# Minibinder variants against an IrrE N-terminal-like domain-containing protein

The target is an IrrE N-terminal-like domain-containing protein from Gammaproteobacteria.

Target sequence: MNTVEPSVTRCEELGLSALRALYEPLGLQVVEVAAGENIPGSYWGECEAGLIGNRLYLRGDTPVHSALHEGCHWLCADQGRRAQLHTDAGGDDIEENAVCYLQCLLAERIAGYSRARCFADMDAWGYHFMLGSAQAWFGQDAEDAIARLRQIAPQFLD

Starting binder: GLEKYSPILKEYHPKYGDEMLEIFFRVFKKYGAIEPKTEYQAMQVMKAFMDELIELFVEKAGMSEREAYKVARRLALKLR

This is the structural model for those sequences.
């Protein structure tokens, strides 16, 4: 295993305002963490996004795919669960697929980012999908994710 | 150690539990860590583990690739 993380898009490349523009109108507060400080709620204690309640903690070196993944967990949770959320809170595998699908949808809404970049970043980071890539899965094998997303966050479909 | 994963693997799939444990040890030994310390490391290890499980289930259990993927993914999530 290579101990050096792959070159993926980081929040500092886009500016945290791009993440705020996505999340804050939806009710998820983006909280900036200074360089070198621990990210609250980050399970691994590294650069990954932290989610606690209605706050998403991001640092400049946080990968955009991580900020999307954790924020999409928040978006896929009902109102009662959101106040109780923590980054390591579990969900079933179909909910995890719905989160992955939603993050690919929302990647197009972030200034300076794109769905294509999100696919590449997820594949490089090690997300594992049927059919061998995020792009193939998203286009050809995501029916259960779409069905779950229609139940829990239909406003993001179409 | 890794002994804590043996009951989980055998309970999840008792017929192939020993082979799954051998895959688990081999993958973790190859990556130089008994327990990953970063998300990237954890995801790389689990991806490698899933690839080997899928091969085992297709070749030895006669599963389709789709069935093997779903079983391997559910197991990987339990071990996370």
């Amino acid at each position: 295993m290579n101990t050096v993380e792959p070159s993926v898009t980081r929040c500092e490349e886009l500016g945290l305002s791009a993440l705020r523009a996505l999340y804050e109108p939806l009710g998820l507060q983006v909280v900036e963490v200074a360089a070198g400080e621990n990210i609250p709620g980050s399970y691994w204690g590294e650069c990954e996004a932290g989610l606690i309640g209605n706050r998403l903690y991001l640092r400049g070196d946080t990968p955009v795919h991580s900020a999307l993944h954790e924020g999409c967990h928040w978006l896929c949770a009902d109102q009662g669960r959101r106040a109780q959320l923590h980054t390591d809170a579990g969900g079933d595998d179909i909910e995890e697929n719905a989160v992955c699908y939603l993050q690919c949808l929302l990647a197009e809404r972030i200034a300076g980012y794109s769905r294509a970049r999100c696919f590449a970043d997820m594949d490089a980071w090690g997300y594992h999908f049927m059919l061998g890539s995020a792009q193939a899965w998203f286009g050809q094998d995501a029916e259960d994710a779409i069905a779950r997303l229609r139940q829990i966050a239909p406003q993001f479909l179409d | 150690g890794l002994e804590k994963y043996s009951p989980i693997l055998k309970e999840y799939h008792p017929k192939y539990g020993d082979e799954m444990l051998e895959i688990f040890f081999r993958v973790f030994k190859k990556y130089g860590a008994i327990e990953p310390k970063t998300e990237y490391q954890a995801m790389q290890v689990m991806k490698a583990f899933m690839d080997e499980l899928i091969e085992l289930f297709v070749e030895k259990a006669g599963m389709s690739e789709r069935e093997a993927y779903k079983v391997a993914r559910r197991l990987a999530l339990k071990l996370r």

All structures and binding outcomes here are computed predictions, not measurements.

## 1. K47→H + R73→Q

In the starting binder, K47 on helix 3 rests against target H128, while R73 on helix 4 hydrogen-bonds to target N97 and the D93 backbone. Together, the substitutions yield a binder predicted to be tighter, which becomes the working design.

H47 meets target G126 as well as H128, and Q73 lies against D93 while keeping the N97 bond. Binder K70 and R74 gain salt bridges to target D144 and D93 respectively, though binder Q44 and Y69 lose bonds to the backbone of target W125 and M130. Histidine's ring may fit the target loop better, but this variant cannot separate the two substitutions.

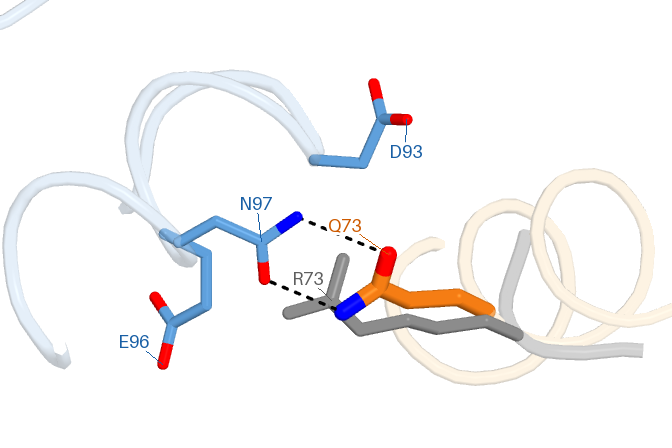
R73→Q, with the old side chain in gray, the new one in orange and target D93, E96 and N97 in blue. Only one of the repeated predictions is pictured each time, with dashes for its possible hydrogen bonds; the text follows the consensus of the predictions, so the two can differ.

## 2. K37→R + Y69→R

Binder loop residue K37 grazes target W44 and E46. Y69, on helix 4, lies across target H128, F129 and M130 and hydrogen-bonds to the H128 backbone. With both replaced, predicted binding suffers greatly.

The variant cannot be placed reliably on the target and is dropped. A flexible, charged arginine may be a poor stand-in for tyrosine's ring, although K37→R could also contribute.

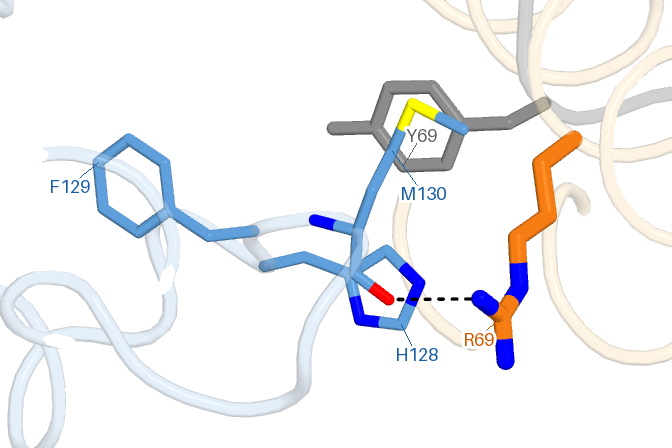
Y69→R beside target H128, F129 and M130.

## 3. Y69→A

Here only binder Y69, which covers target H128 through M130, changes. Modeling suggests that the binder loses much of its affinity, so the tyrosine stays.

No dependable bound arrangement emerges. Alanine removes both the ring and the hydroxyl, suggesting that tyrosine's packing, its hydrogen bonding or both anchor helix 4 to this loop.

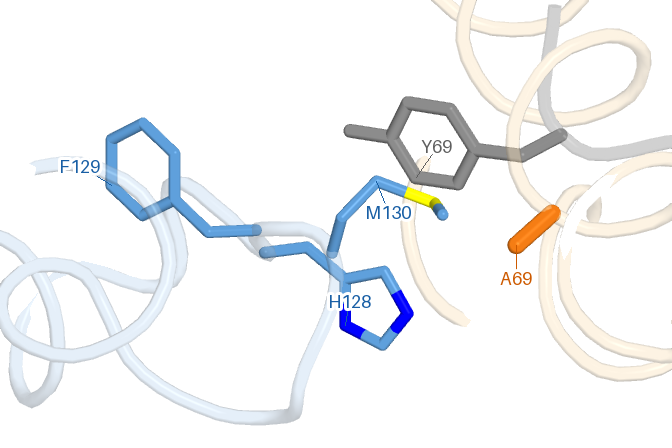
Y69→A beside target H128, F129 and M130.

## 4. Q41→T

Binder Q41, on helix 3, has only glancing contact with target T3. Against the working design, the variant loses heavily on predicted affinity and is set aside.

Its position on the target is uncertain, and so light a contact does not explain the loss. One possibility is that threonine, which branches close to the backbone, sits poorly in this helix.

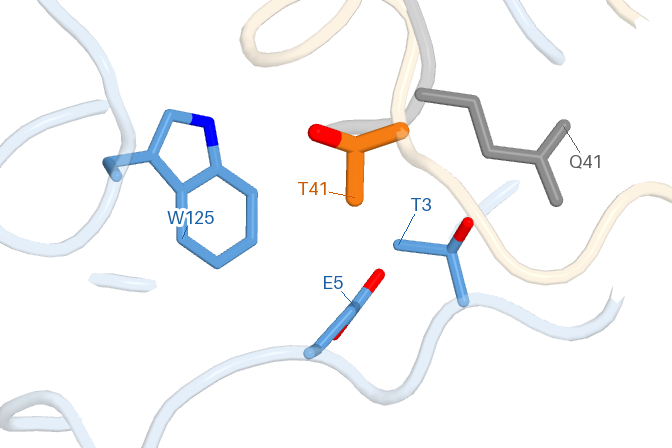
Q41→T, overlaid on the earlier design's pose, with target T3, E5 and W125.

## 5. H47→S

Binder H47 sits against target G126 and H128. Serine at this helix 3 position weakens predicted binding, and histidine is retained.

S47 reaches only H128, while binder M43 takes up contact with G126. The small side chain probably covers too little of the loop to replace the ring.

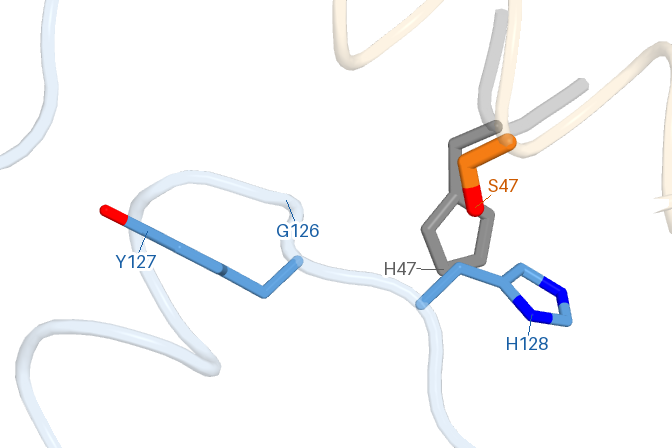
H47→S near target G126, Y127 and H128.

## 6. Y69→Q

Binder Y69 supplies both packing and a hydrogen bond along target H128 through M130. Glutamine in its place yields a far looser binder in the prediction and is not kept.

The complex again lacks a trustworthy model. Glutamine can form hydrogen bonds, so polarity alone seems insufficient here without tyrosine's reach and broad aromatic face.

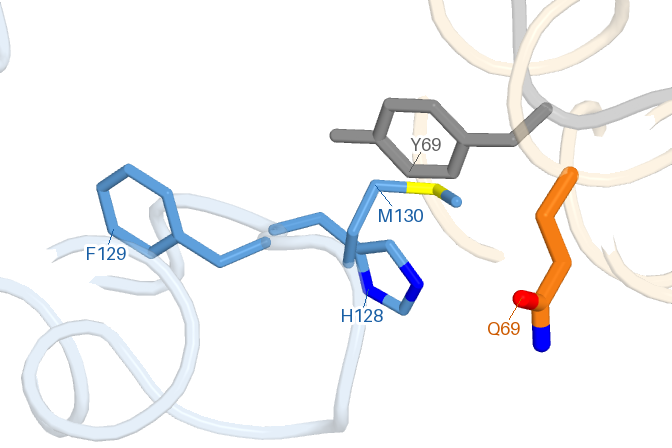
Y69→Q beside target H128, F129 and M130.

## 7. E65→K

Binder E65, on helix 4, just brushes target M130. With the charge reversed, predicted binding is essentially unaffected, and the working design keeps E65.

K65 brushes M130 just as lightly. Charge probably matters little because that neighbor is neutral and neither side chain forms a salt bridge with the target.

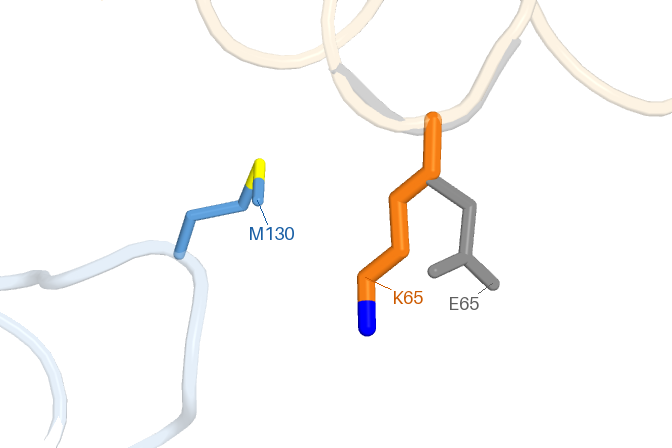
E65→K near target M130.

## 8. K4→Q

Binder K4, on helix 1, has no lasting contact with the target. Modeling suggests that the binder retains about the same affinity with glutamine, which is not carried forward.

Q4 likewise stays off the target, which probably explains the tie. A salt bridge appears elsewhere, between binder R80 and target E96, without evident benefit.

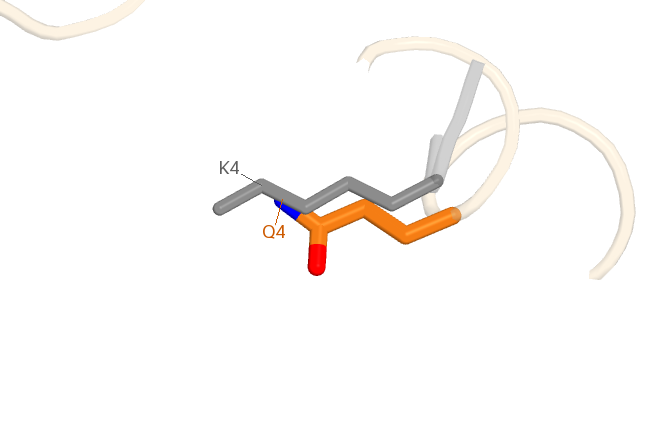
K4→Q, with no target residue near enough to draw.

## 9. A42→F

Binder A42, on helix 3, touches target W44. Against the working design, the phenylalanine variant wins on predicted affinity and takes its place.

F42 has the same partner, W44. An aromatic ring likely buries more of the tryptophan than a methyl group can, improving an existing contact.

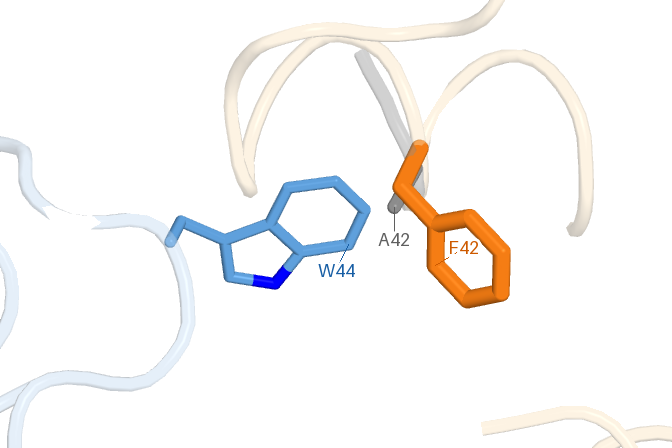
A42→F beside target W44.

## 10. H47→K

Binder H47, which contacts target G126 and H128, reverts to the starting residue. This helix 3 substitution weakens predicted binding, so H47 remains.

K47 touches the same two residues, so contacts alone do not explain the difference. A compact ring may fit better than a flexible, charged chain. The result suggests that histidine contributes to the gain in variant 1.

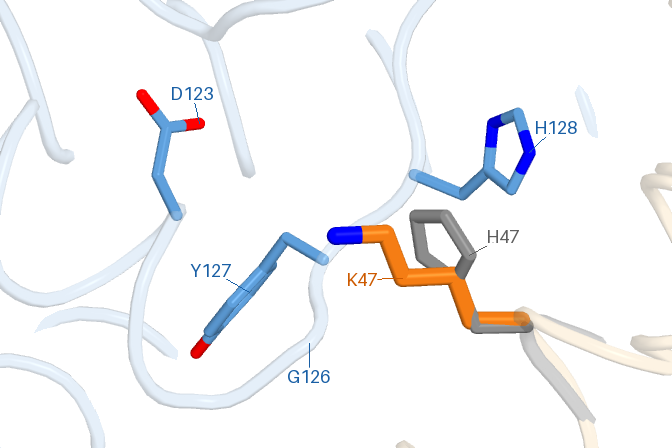
H47→K near target D123, G126, Y127 and H128.

## 11. A48→G

Binder A48 lies on helix 3 without a persistent target contact. Glycine here yields a binder predicted to be tighter and joins the working design.

G48 has no steady partner either, but contacts shift elsewhere. Binder I34 and Q41 replace Y31 against target M1, binder Y69 gains a hydrogen bond to the target F129 backbone, and binder K70 and R74 lose their salt bridges. The benefit is presumably indirect, perhaps a small change in how helix 3 settles.

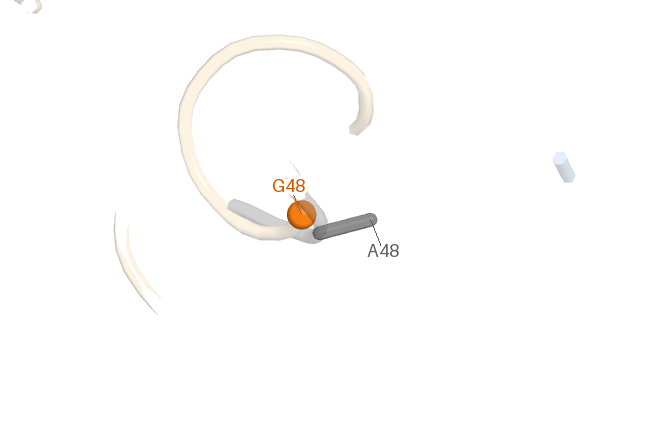
A48→G, with no target residue near enough to draw.

## 12. K70→M + L77→G

On binder helix 4, K70 skims target D93, and L77 leans on target D93 and E96. With this pair of substitutions, predicted binding suffers, and neither is kept.

Neither new residue holds a target contact, and binder R74 also parts from D93. Losing leucine's bulk and loosening the helix with glycine could explain this, though K70→M may share responsibility.

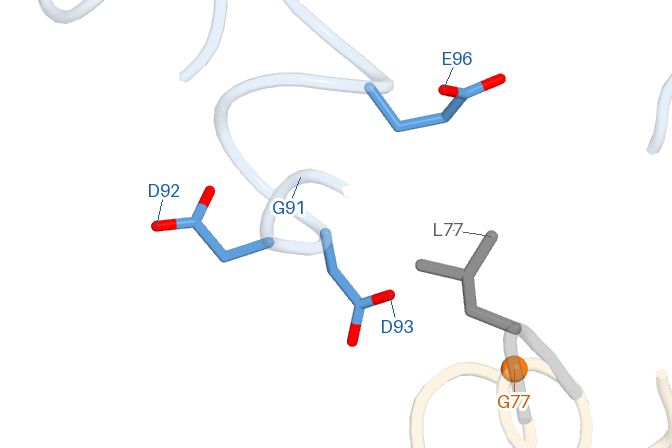
L77→G near target G91, D92, D93 and E96.

## 13. M43→V + H47→L

On binder helix 3, M43 nestles against target W125 and Y127, and H47 against target G126 and H128. Modeling suggests a large loss of affinity, leaving the working design unchanged.

No convincing binding geometry is found. Valine lacks methionine's reach and leucine lacks histidine's flat, polar ring, so either or both may spoil the fit along this stretch.

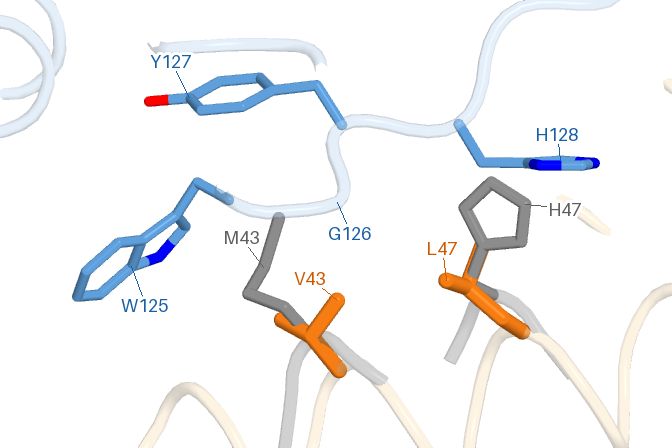
M43→V + H47→L beside target W125, G126, Y127 and H128.

## 14. E39→M

Binder E39, on helix 3, contacts target W44 and E48, placing two negative charges close together. Against the working design, the methionine variant loses on predicted affinity and is dropped.

M39 keeps both contacts without the like-charge pairing. However, binder Y69 loses the hydrogen bonds that the working design makes to the backbone of target F129 and M130. A subtle shift of the binder may outweigh any relief from repulsion.

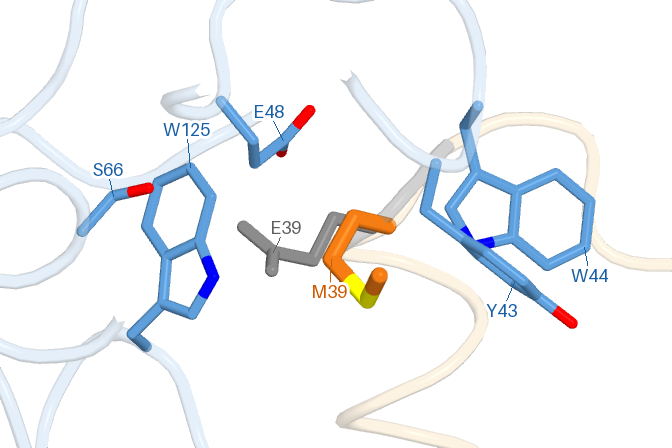
E39→M among target Y43, W44, E48, S66 and W125.

## 15. I34→L + Q41→R

Binder loop residue I34 touches target M1, and Q41 on helix 3 now touches target M1 and T3. The double substitution leaves predicted binding about as it is and is not adopted.

R41 keeps both contacts and hydrogen-bonds to the target N2 backbone, while binder Y69 gains a bond to target H128. Meanwhile L34 leaves M1, and binder P36 and Y40 lose contact with target W44 and V4 respectively. These gains and losses may cancel.

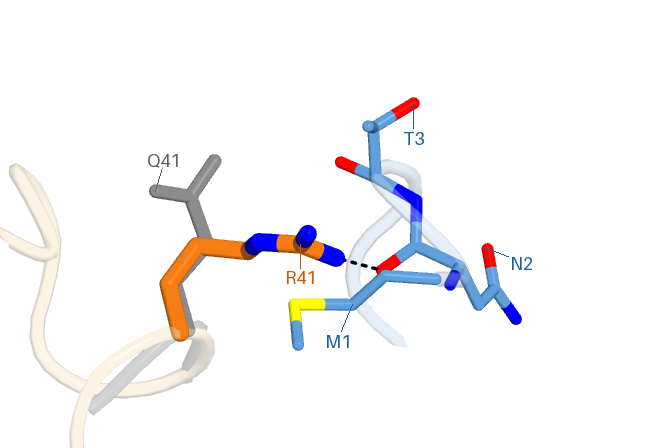
Q41→R beside target M1, N2 and T3.

## 16. Q44→A

Binder Q44, on helix 3, makes marginal contact with target M1 and N2. Alanine yields a binder predicted to be looser, so Q44 stays.

A44 settles against M1, but binder Y69 loses its bonds to the backbone of target F129 and M130. As in variant 14, a change on helix 3 may disturb the seating of helix 4.

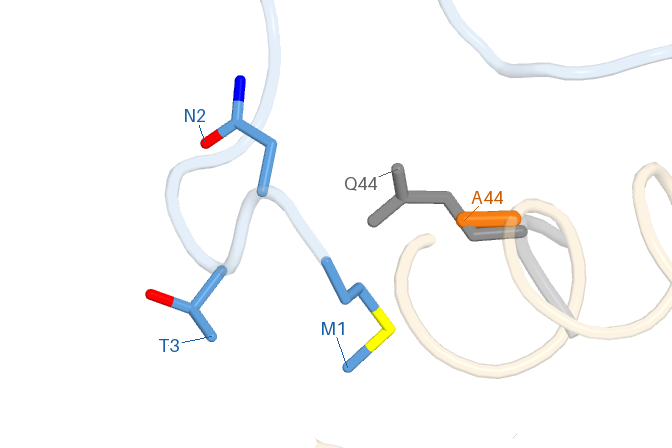
Q44→A beside target M1, N2 and T3.

## Final design and target preferences

The best design is variant 11, carrying A42→F + K47→H + A48→G + R73→Q. It is predicted to bind far better than the start, with a confidently modeled interface.

Final binder: GLEKYSPILKEYHPKYGDEMLEIFFRVFKKYGAIEPKTEYQFMQVMHGFMDELIELFVEKAGMSEREAYKVAQRLALKLR

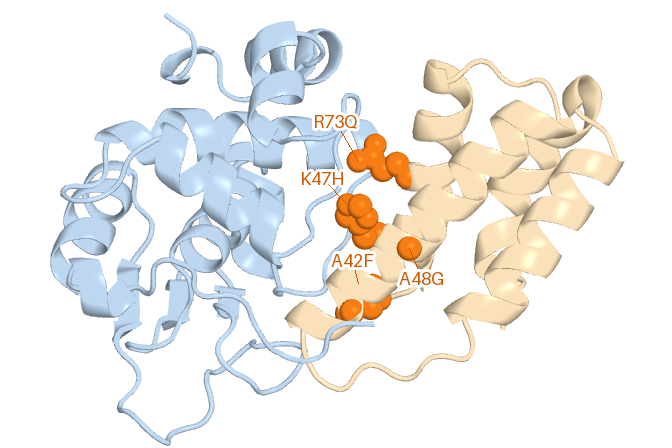
The final complex, with the target in pale blue, the binder in pale orange and side chains that differ from the start as orange spheres.

The predictions favor a binder whose helices 3 and 4 closely cover target W125 through M130. The clearest preferences are tyrosine at binder position 69, for packing and backbone hydrogen bonds, and histidine at 47, alongside the long, nonpolar M43. They also favor an aromatic ring at 42 against target W44, glycine at 48, glutamate at 39 and glutamine at 44. Polar Q73 and bulky L77 on the binder appear to suit the target's D93, E96 and N97 patch, though these two, like M43, are tested only in paired substitutions.

The predictions argue against alanine or glutamine at binder position 69, probably arginine there too, and threonine at 41. They also disfavor the M43→V + H47→L and K70→M + L77→G pairs, and methionine at 39 even though it removes an apparent charge clash.